The target is probable N-acetyltransferase 14 from Bacteroidota, possibly a single domain of it.

Target sequence: MKHKPVIRKVRSEAERKICAKLMAGSDPWITLGITNEMILRTLKDPLHETFIVLIDDQIVGTFVLQEKGAFTGYLKSIAVKKEWQGHNLGELMMAFIEERFFSSGTNVFLCVSSFNKKAQKFYKKLGYQEVGVLTDYVAKGYDEILMRKTKGPVLKK

Starting nanobody, numbered sequentially rather than by an antibody scheme: QVQLQESGGGLVQAGGSLRLSCAASGTIISIYLMGWYRQAPGKERELVASIIRSGLALYADSVKGRFTISRDNAKNTVYLQMNSLKPEDTAVYYCAVWGRLRSDPGPVYLYWGQGTQVTVSS

Predicted structure:
């Protein structure tokens, strides 16, 4: 019996392993040389919340949120299974992420690799603006573009 | 719990227009994405168009320029304006809504309508 499609938090180590495998088999992780084991370690960090999109009882998408840190409201990772790209799952996940982060704060931050022009255009369409460039941040020879969507200052008047 | 009421389907000649609507009702707290899928006989269900709360829309290449999706957030209603209809647009059209019934961090589910038939004669 197949369960209704759902977005929810990951519930098991088995699910974390599937998320890590999905990311490790995708760009930008392949290009940046980020291994399955490195990703799995980050998914176990208690500061990170991992979510999954389940369709036909398969994990077809995943994203990792870091709510607290130097940047309040940080999207650490997002991936969609290749055969499910173009099904509006990215927009769906971003809508969920934004509702969550804007309910408790005024910003959503993310990094996108400088070589990933398609993702940069996607975030711009959603109202994200480039804040800066982190040169050689993840790996030598590769830059990360820090982007932000904002509803205003952190301090309320 | 959640009811999706579709309307606006029917028979139309090629080159004609139809407007589909789908109202979501029940105990839904948040709606993240509303959209239309279609399924022709012997084919898999495919995305036609979807729209997030802000109004950003995505369209299948086969309908781009002919179909327009819109939503009324106050009424939890999504619309599909279908112009310049072709026989290959013939299908059952399904409303789809990704929404949450419970306070955060409750799960977000996909809800489907029953479908409405669109038939385009040549």
């Amino acid at each position: 019996m197949k369960h209704k499609p759902v977005i929810r938090k990951v519930r098991s180590e088995a699910e974390r392993k599937i998320c890590a495998k999905l990311m490790a088999g995708s760009d930008p992780w392949i290009t940046l040389g980020i291994t399955n084991e490195m990703i799995l370690r980050t998914l176990k960090d208690p500061l990170h919340e991992t979510f999954i999109v389940l369709i036909d009882d398969q994990i077809v998408g995943t994203f990792v949120l870091q709510e607290k840190g130097a940047f309040t409201g940080y999207l650490k990772s997002i991936a969609v299974k290749k055969e499910w790209q173009g099904h509006n799952l990215g927009e769906l996940m971003m809508a969920f992420i934004e509702e969550r982060f804007f309910s408790s704060g005024t910003n959503v931050f993310l990094c996108v690799s400088s070589f990933n022009k398609k993702a940069q255009k996607f975030y711009k369409k959603l109202g994200y603006q480039e804040v800066g460039v982190l040169t050689d941040y993840v790996a030598k020879g590769y830059d990360e573009i820090l982007m932000r969507k904002t509803k205003g200052p952190v301090l309320k008047k | 719990q959640v009811q999706l009421q579709e309307s606006g389907g029917g028979l139309v000649q090629a080159g004609g227009s139809l407007r589909l609507s789908c109202a979501a009702s029940g105990t839904i707290i948040s709606i993240y994405l509303m959209g239309w899928y279609r399924q022709a006989p012997g084919k898999e269900r495919e995305l036609v168009a979807s729209i997030i709360r802000s109004g950003l829309a995505l369209y299948a290449d086969s309908v781009k320029g002919r179909f327009t999706i819109s939503r009324d957030n106050a009424k939890n209603t999504v619309y599909l304006q279908m112009n310049s209809l072709k026989p290959e647009d013939t299908a059952v059209y399904y409303c789809a809504v990704w929404g949450r019934l419970r306070s955060d961090p409750g799960p977000v589910y996909l809800y489907w309508g029953q479908g409405t038939q669109v038939t385009v004669s040549s």

All structures and binding effects described here are computed, not measured.

The starting nanobody is the first template for mutation. Its Ser50, in CDR2, hydrogen-bonds to and rests against target Asn88. What does p.Ser50His do?

Result: Computed binding goes down sharply, and no reliable pose emerges. The imidazole ring is probably too bulky for this spot.

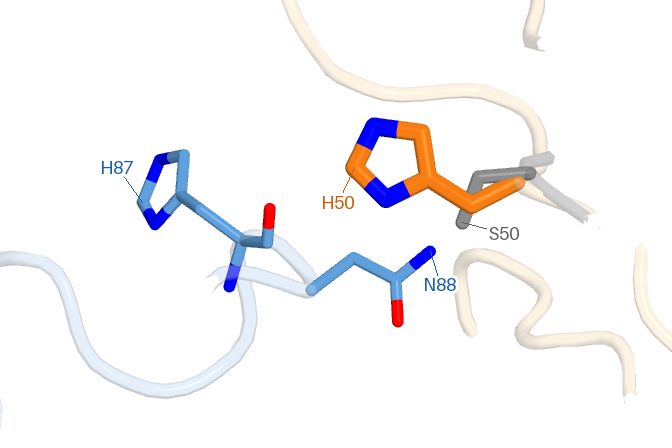
The p.Ser50His variant overlaid on the template's pose near target His87 and Asn88, with the old side chain gray, the new one orange and target residues blue. Each close-up shows one of several predicted models, with close polar atoms joined by dashes; some don't hold up in repeat predictions, and the text doesn't count them.

In CDR1, Leu33 packs against target Asn88 and Leu92. How does p.Leu33Ala fare?

Result: The mutation is predicted to destabilize the complex greatly, leaving the pose uncertain. A methyl group likely cannot replace leucine's hydrophobic contact.

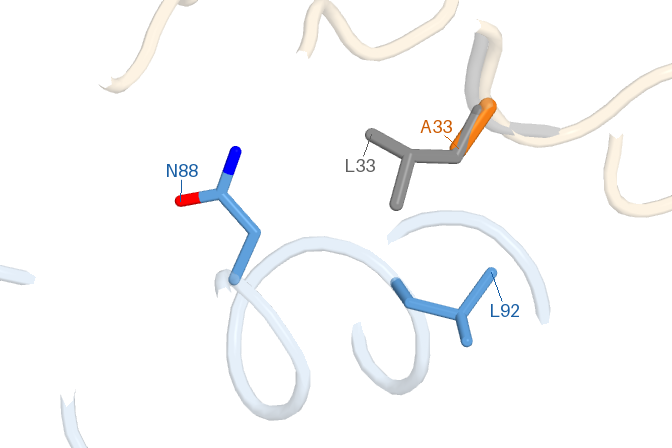
The p.Leu33Ala site with target Asn88 and Leu92.

Arg100 in the binder's CDR3 forms a salt bridge with target Glu99. What follows from p.Arg100Asn?

Result: Predicted binding is far weaker, with no dependable pose. Short, neutral asparagine cannot form the salt bridge, which may explain the loss.

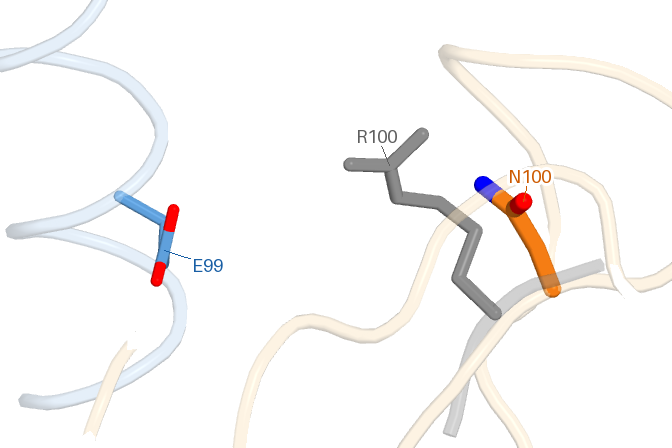
The p.Arg100Asn site with target Glu99.

Tyr109 in CDR3 lies against target Lys4 and Pro5. What is the effect of p.Tyr109Phe?

Result: The modelled interface deteriorates badly, and the binder cannot be placed with confidence. Only a hydroxyl is removed, and the packing contacts do not explain its importance.

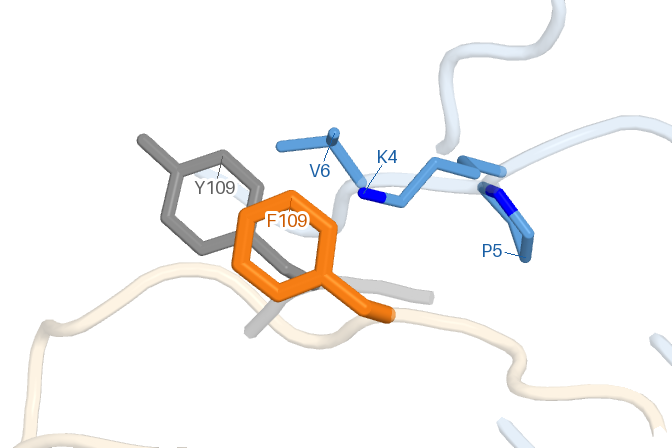
The p.Tyr109Phe site with target Lys4, Pro5 and Val6.

Leu56 in CDR2 touches Lys125 and Leu126 on a target helix. What happens with p.Leu56Pro?

Result: Computed binding is essentially unchanged, and the template stays. Proline touches both residues too, so its nonpolar ring seems an adequate substitute.

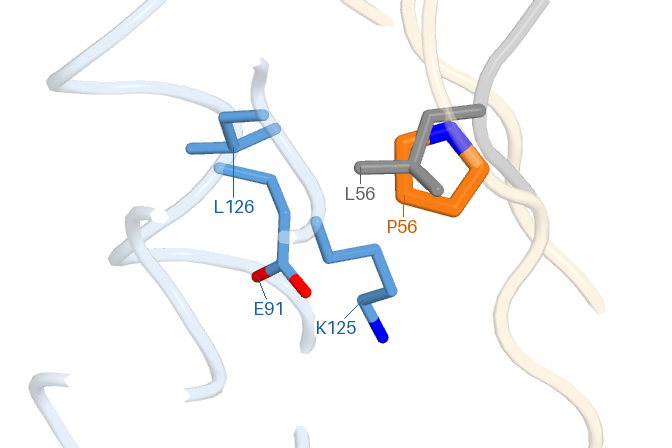
The p.Leu56Pro site with target Glu91, Lys125 and Leu126.

Leu58 in CDR2 packs against Asn88 in a target loop. How does p.Leu58Tyr compare?

Result: The modelled interface improves, and this variant becomes the template. Tyrosine keeps the Asn88 contact and adds a hydrogen bond to the target's Gly86 backbone. That bond plausibly outweighs binder Leu33 losing touch with Asn88.

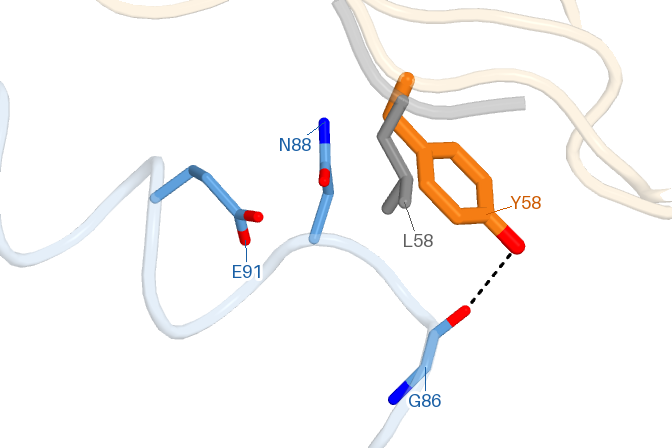
The p.Leu58Tyr site with target Gly86, Asn88 and Glu91.

Binder Leu56 still rests on target Lys125 and Leu126. What does p.Leu56Arg do?

Result: It is predicted to weaken binding severely. Arginine forms a salt bridge with target Glu91 and a backbone hydrogen bond to Asn88, but sits near the like charge of Lys125. Binder Arg53 also loses its salt bridge to target Glu99. Repulsion and lost nonpolar packing may together displace the binder.

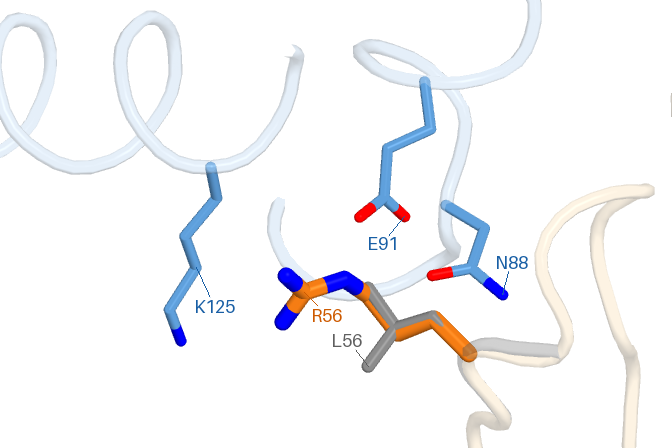
The template overlaid on the p.Leu56Arg pose, with target Asn88, Glu91 and Lys125.

Leu33 in CDR1 now packs only against target Leu92. What comes of p.Leu33Lys?

Result: Computed binding drops steeply, and no trustworthy pose is found. A charge probably suits this hydrophobic contact poorly. Together with the alanine step, this suggests a need for both bulk and nonpolar character.

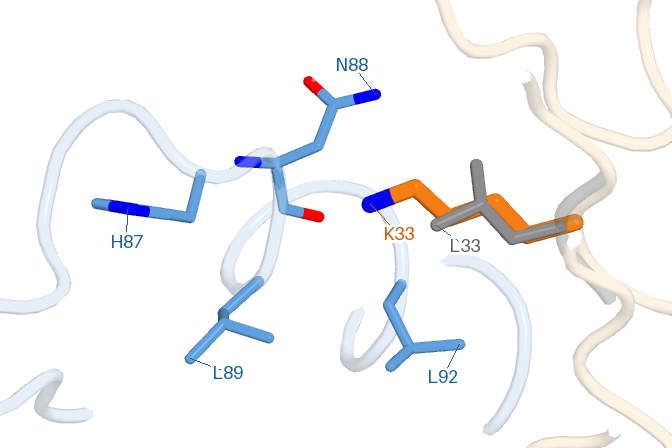
The p.Leu33Lys variant overlaid on the template's pose, with target His87, Asn88, Leu89 and Leu92.

Pro107 in CDR3 only grazes target Val6, Ile7 and Arg8. How does p.Pro107Gly fare?

Result: Predicted binding holds about level, so the template is retained. Glycine brushes target Pro5, Ile7 and Phe96, while gains and losses elsewhere appear to cancel.

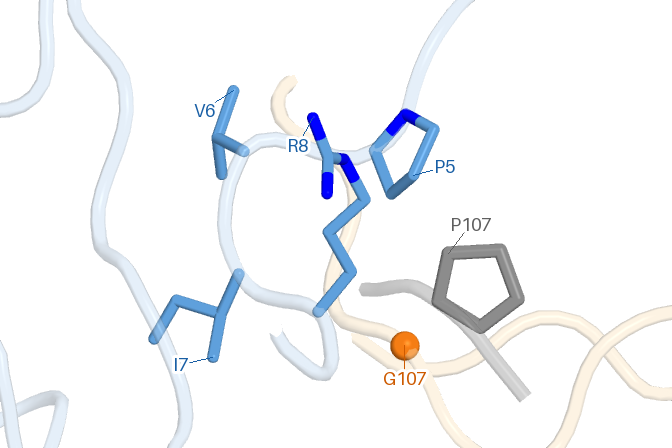
The p.Pro107Gly site with target Pro5, Val6, Ile7 and Arg8.

Asp104 in CDR3 has no lasting contact with the target. What is the effect of p.Asp104Arg?

Result: The mutation is predicted to destabilize the complex markedly. Arginine finds no steady partner either, and binder Trp98 loses target Pro5 and Ile7. The charge reversal may disturb CDR3 or repel the target's nearby Arg100, though the contacts establish neither.

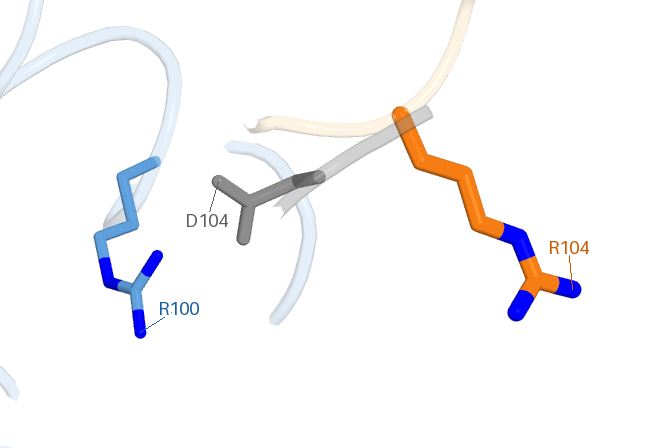
The p.Asp104Arg site with the target's Arg100.

What happens when Leu56, the CDR2 residue against target Lys125 and Leu126, undergoes p.Leu56Gly?

Result: Computed binding goes down. Glycine makes no persistent contact, and the bridge from binder Arg53 to target Glu99 disappears. Since proline was tolerated, some nonpolar side chain seems necessary here.

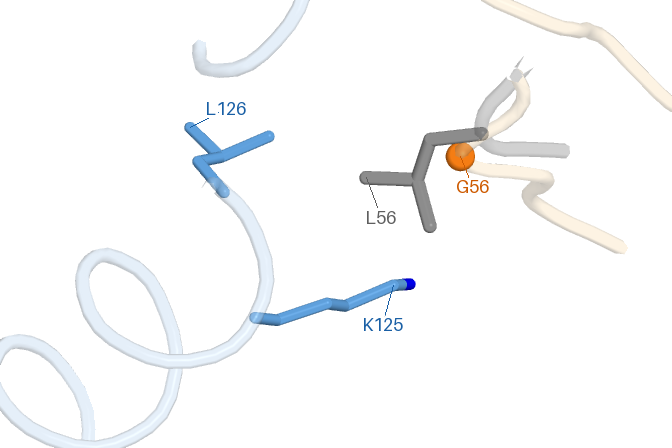
The p.Leu56Gly site with target Lys125 and Leu126.

Ala57 in CDR2 makes no steady target contact. What does p.Ala57Thr do?

Result: It is predicted to strengthen binding and joins the template. Threonine has no stable target contact either, but binder Leu33 regains target Asn88. The benefit may be indirect, perhaps because β-branched threonine steadies the local backbone.

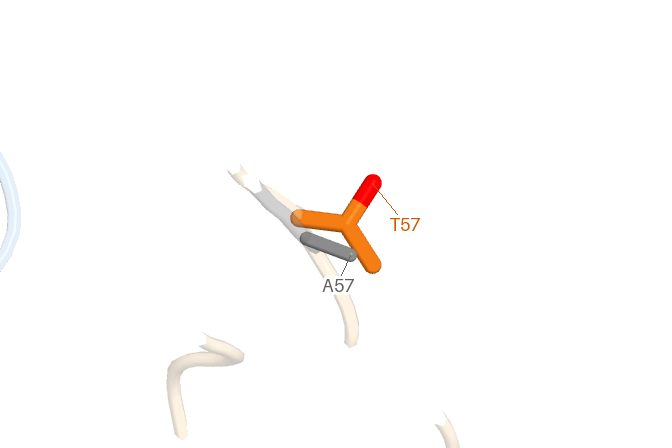
The p.Ala57Thr site, with no target residue close enough to draw.

Leu110 in CDR3 packs on target Pro5, and their backbones share a hydrogen bond. What follows from p.Leu110Asn?

Result: The modelled interface deteriorates greatly. Asparagine touches target Val6 instead, the bond to Pro5 is gone, and binder Trp98 loses target Pro5 and Ile7. Leucine's packing likely helps keep the two backbones aligned.

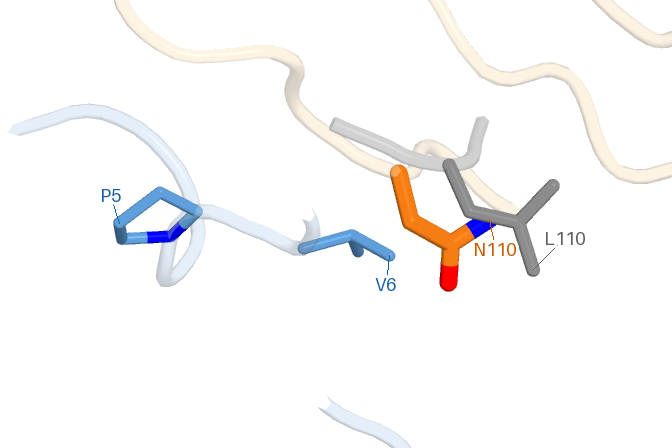
The p.Leu110Asn site with target Pro5 and Val6.

Val108 in CDR3 pairs its backbone with that of target Ile7 and packs against Ile7 and Phe96. How does p.Val108Ile compare?

Result: Computed binding falls a long way. Those contacts survive, but binder Tyr58 loses its bond to target Gly86, and binder Leu56 loses target Leu126. The extra carbon may nudge the whole binder out of position.

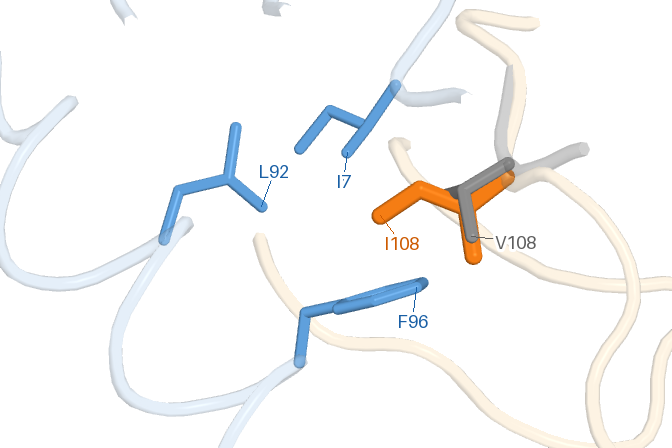
The p.Val108Ile site with target Ile7, Leu92 and Phe96.

Tyr32 in CDR1 lies on target Ala95, Phe96 and Glu99, hydrogen-bonding to the glutamate. What comes of p.Tyr32Leu?

Result: The mutation is predicted to stabilize the complex and is carried into the template. Leucine touches all three residues without the hydrogen bond, while binder Leu33 loses target Asn88 again. A smaller aliphatic side chain may fit this helix face better.

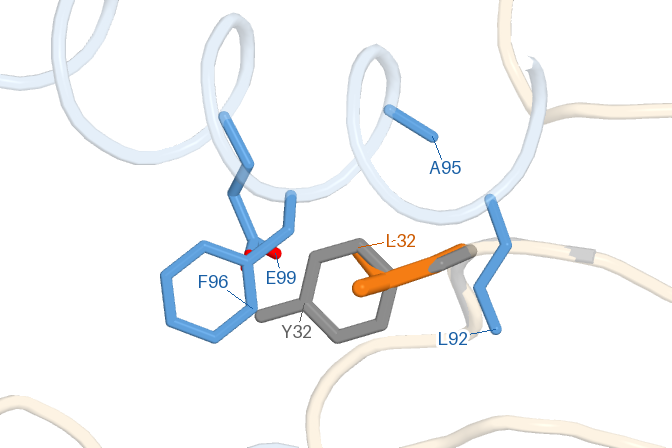
The p.Tyr32Leu site with target Leu92, Ala95, Phe96 and Glu99.

Binder Val108 retains its backbone bond to target Ile7 and its packing on Ile7 and Phe96. What does p.Val108Thr do?

Result: Computed binding goes down, although the same contacts remain. Threonine resembles valine in shape, but likely pays for putting a hydroxyl in hydrophobic surroundings. Given the isoleucine step, both size and polarity seem to matter.

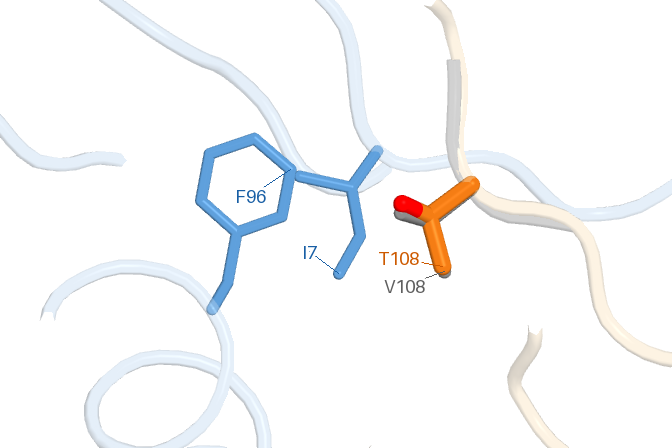
The p.Val108Thr site with target Ile7 and Phe96.

Ser50 in CDR2 hydrogen-bonds to target Asn88. What is the effect of p.Ser50Asn?

Result: It is predicted to weaken binding. Asparagine keeps the bond and adds packing on Asn88, but binder Leu47 loses target His87 and Asn88, and binder Ile52 loses target Ala95. As with histidine, crowding is the likely cause.

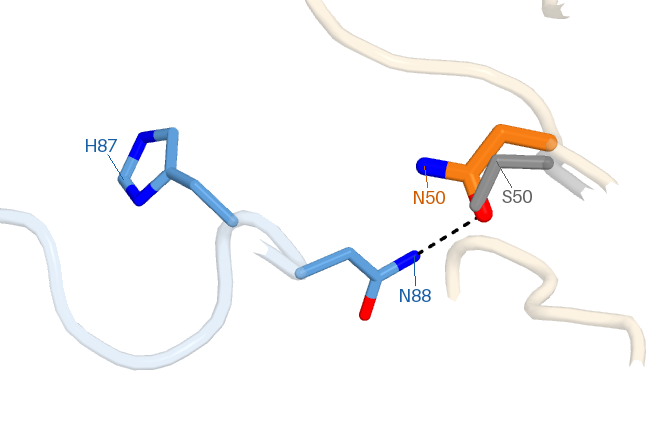
The p.Ser50Asn site with target His87 and Asn88.

Leu32 in CDR1 packs against target Ala95, Phe96 and Glu99. How does p.Leu32Phe fare?

Result: The modelled interface deteriorates sharply. Phenylalanine touches the same residues, but binder Leu47 loses target His87, binder Ile52 loses target Ala95, and binder Asp104 approaches the like-charged target Glu99. An aromatic ring may fit awkwardly here, with tyrosine's hydrogen bond having partly compensated.

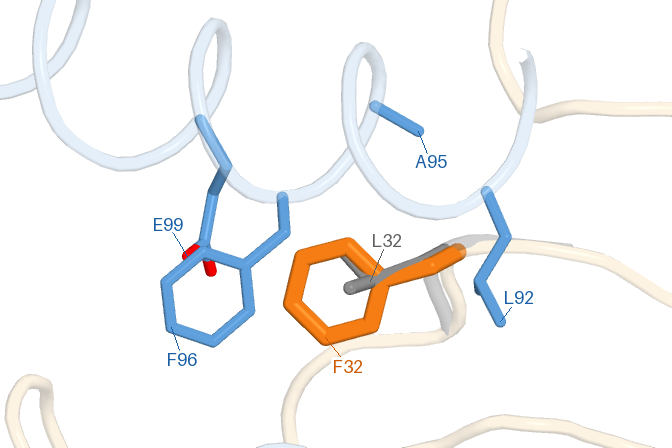
The p.Leu32Phe site with target Leu92, Ala95, Phe96 and Glu99.

The best design overall carries p.Tyr32Leu, p.Ala57Thr and p.Leu58Tyr. Its modelled interface is confident, and its predicted binding is far better than the starting nanobody's.

Final sequence: QVQLQESGGGLVQAGGSLRLSCAASGTIISILLMGWYRQAPGKERELVASIIRSGLTYYADSVKGRFTISRDNAKNTVYLQMNSLKPEDTAVYYCAVWGRLRSDPGPVYLYWGQGTQVTVSS

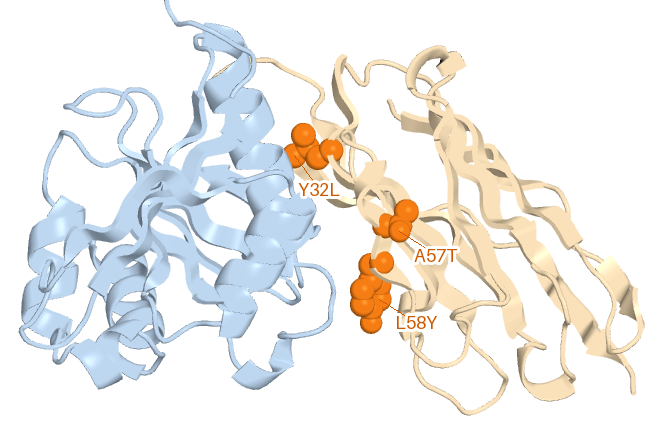
The whole final complex, target pale blue and binder pale orange, with side chains that differ from the start as orange spheres.

Against the target helix bearing Leu92, Ala95 and Phe96, the predictions favor leucines at binder positions 32 and 33, with Ile52 and Trp98 packing alongside. Target Glu99 takes a hydrogen bond from binder Ser30 and salt bridges from binder Arg53 and Arg100. At the target's Gly86–Asn88 loop, they favor a small serine at binder position 50 and a tyrosine at 58 that reaches the backbone, supported by framework Leu47. Position 56 suits leucine or proline, and 57 prefers threonine to alanine.

Along target Lys4 to Ile7, the predictions favor CDR3 backbone pairing through Val108 and Leu110, with Tyr109 and Tyr111 packing beside them. They disfavor extra bulk at binder positions 50 and 108, aromatic rings at 32, trimming or adding positive charge at 33 and 56, and polar replacements at 108 and 110. They also argue against removing the binder's Arg100 charge or Tyr109 hydroxyl, or reversing the charge of its Asp104.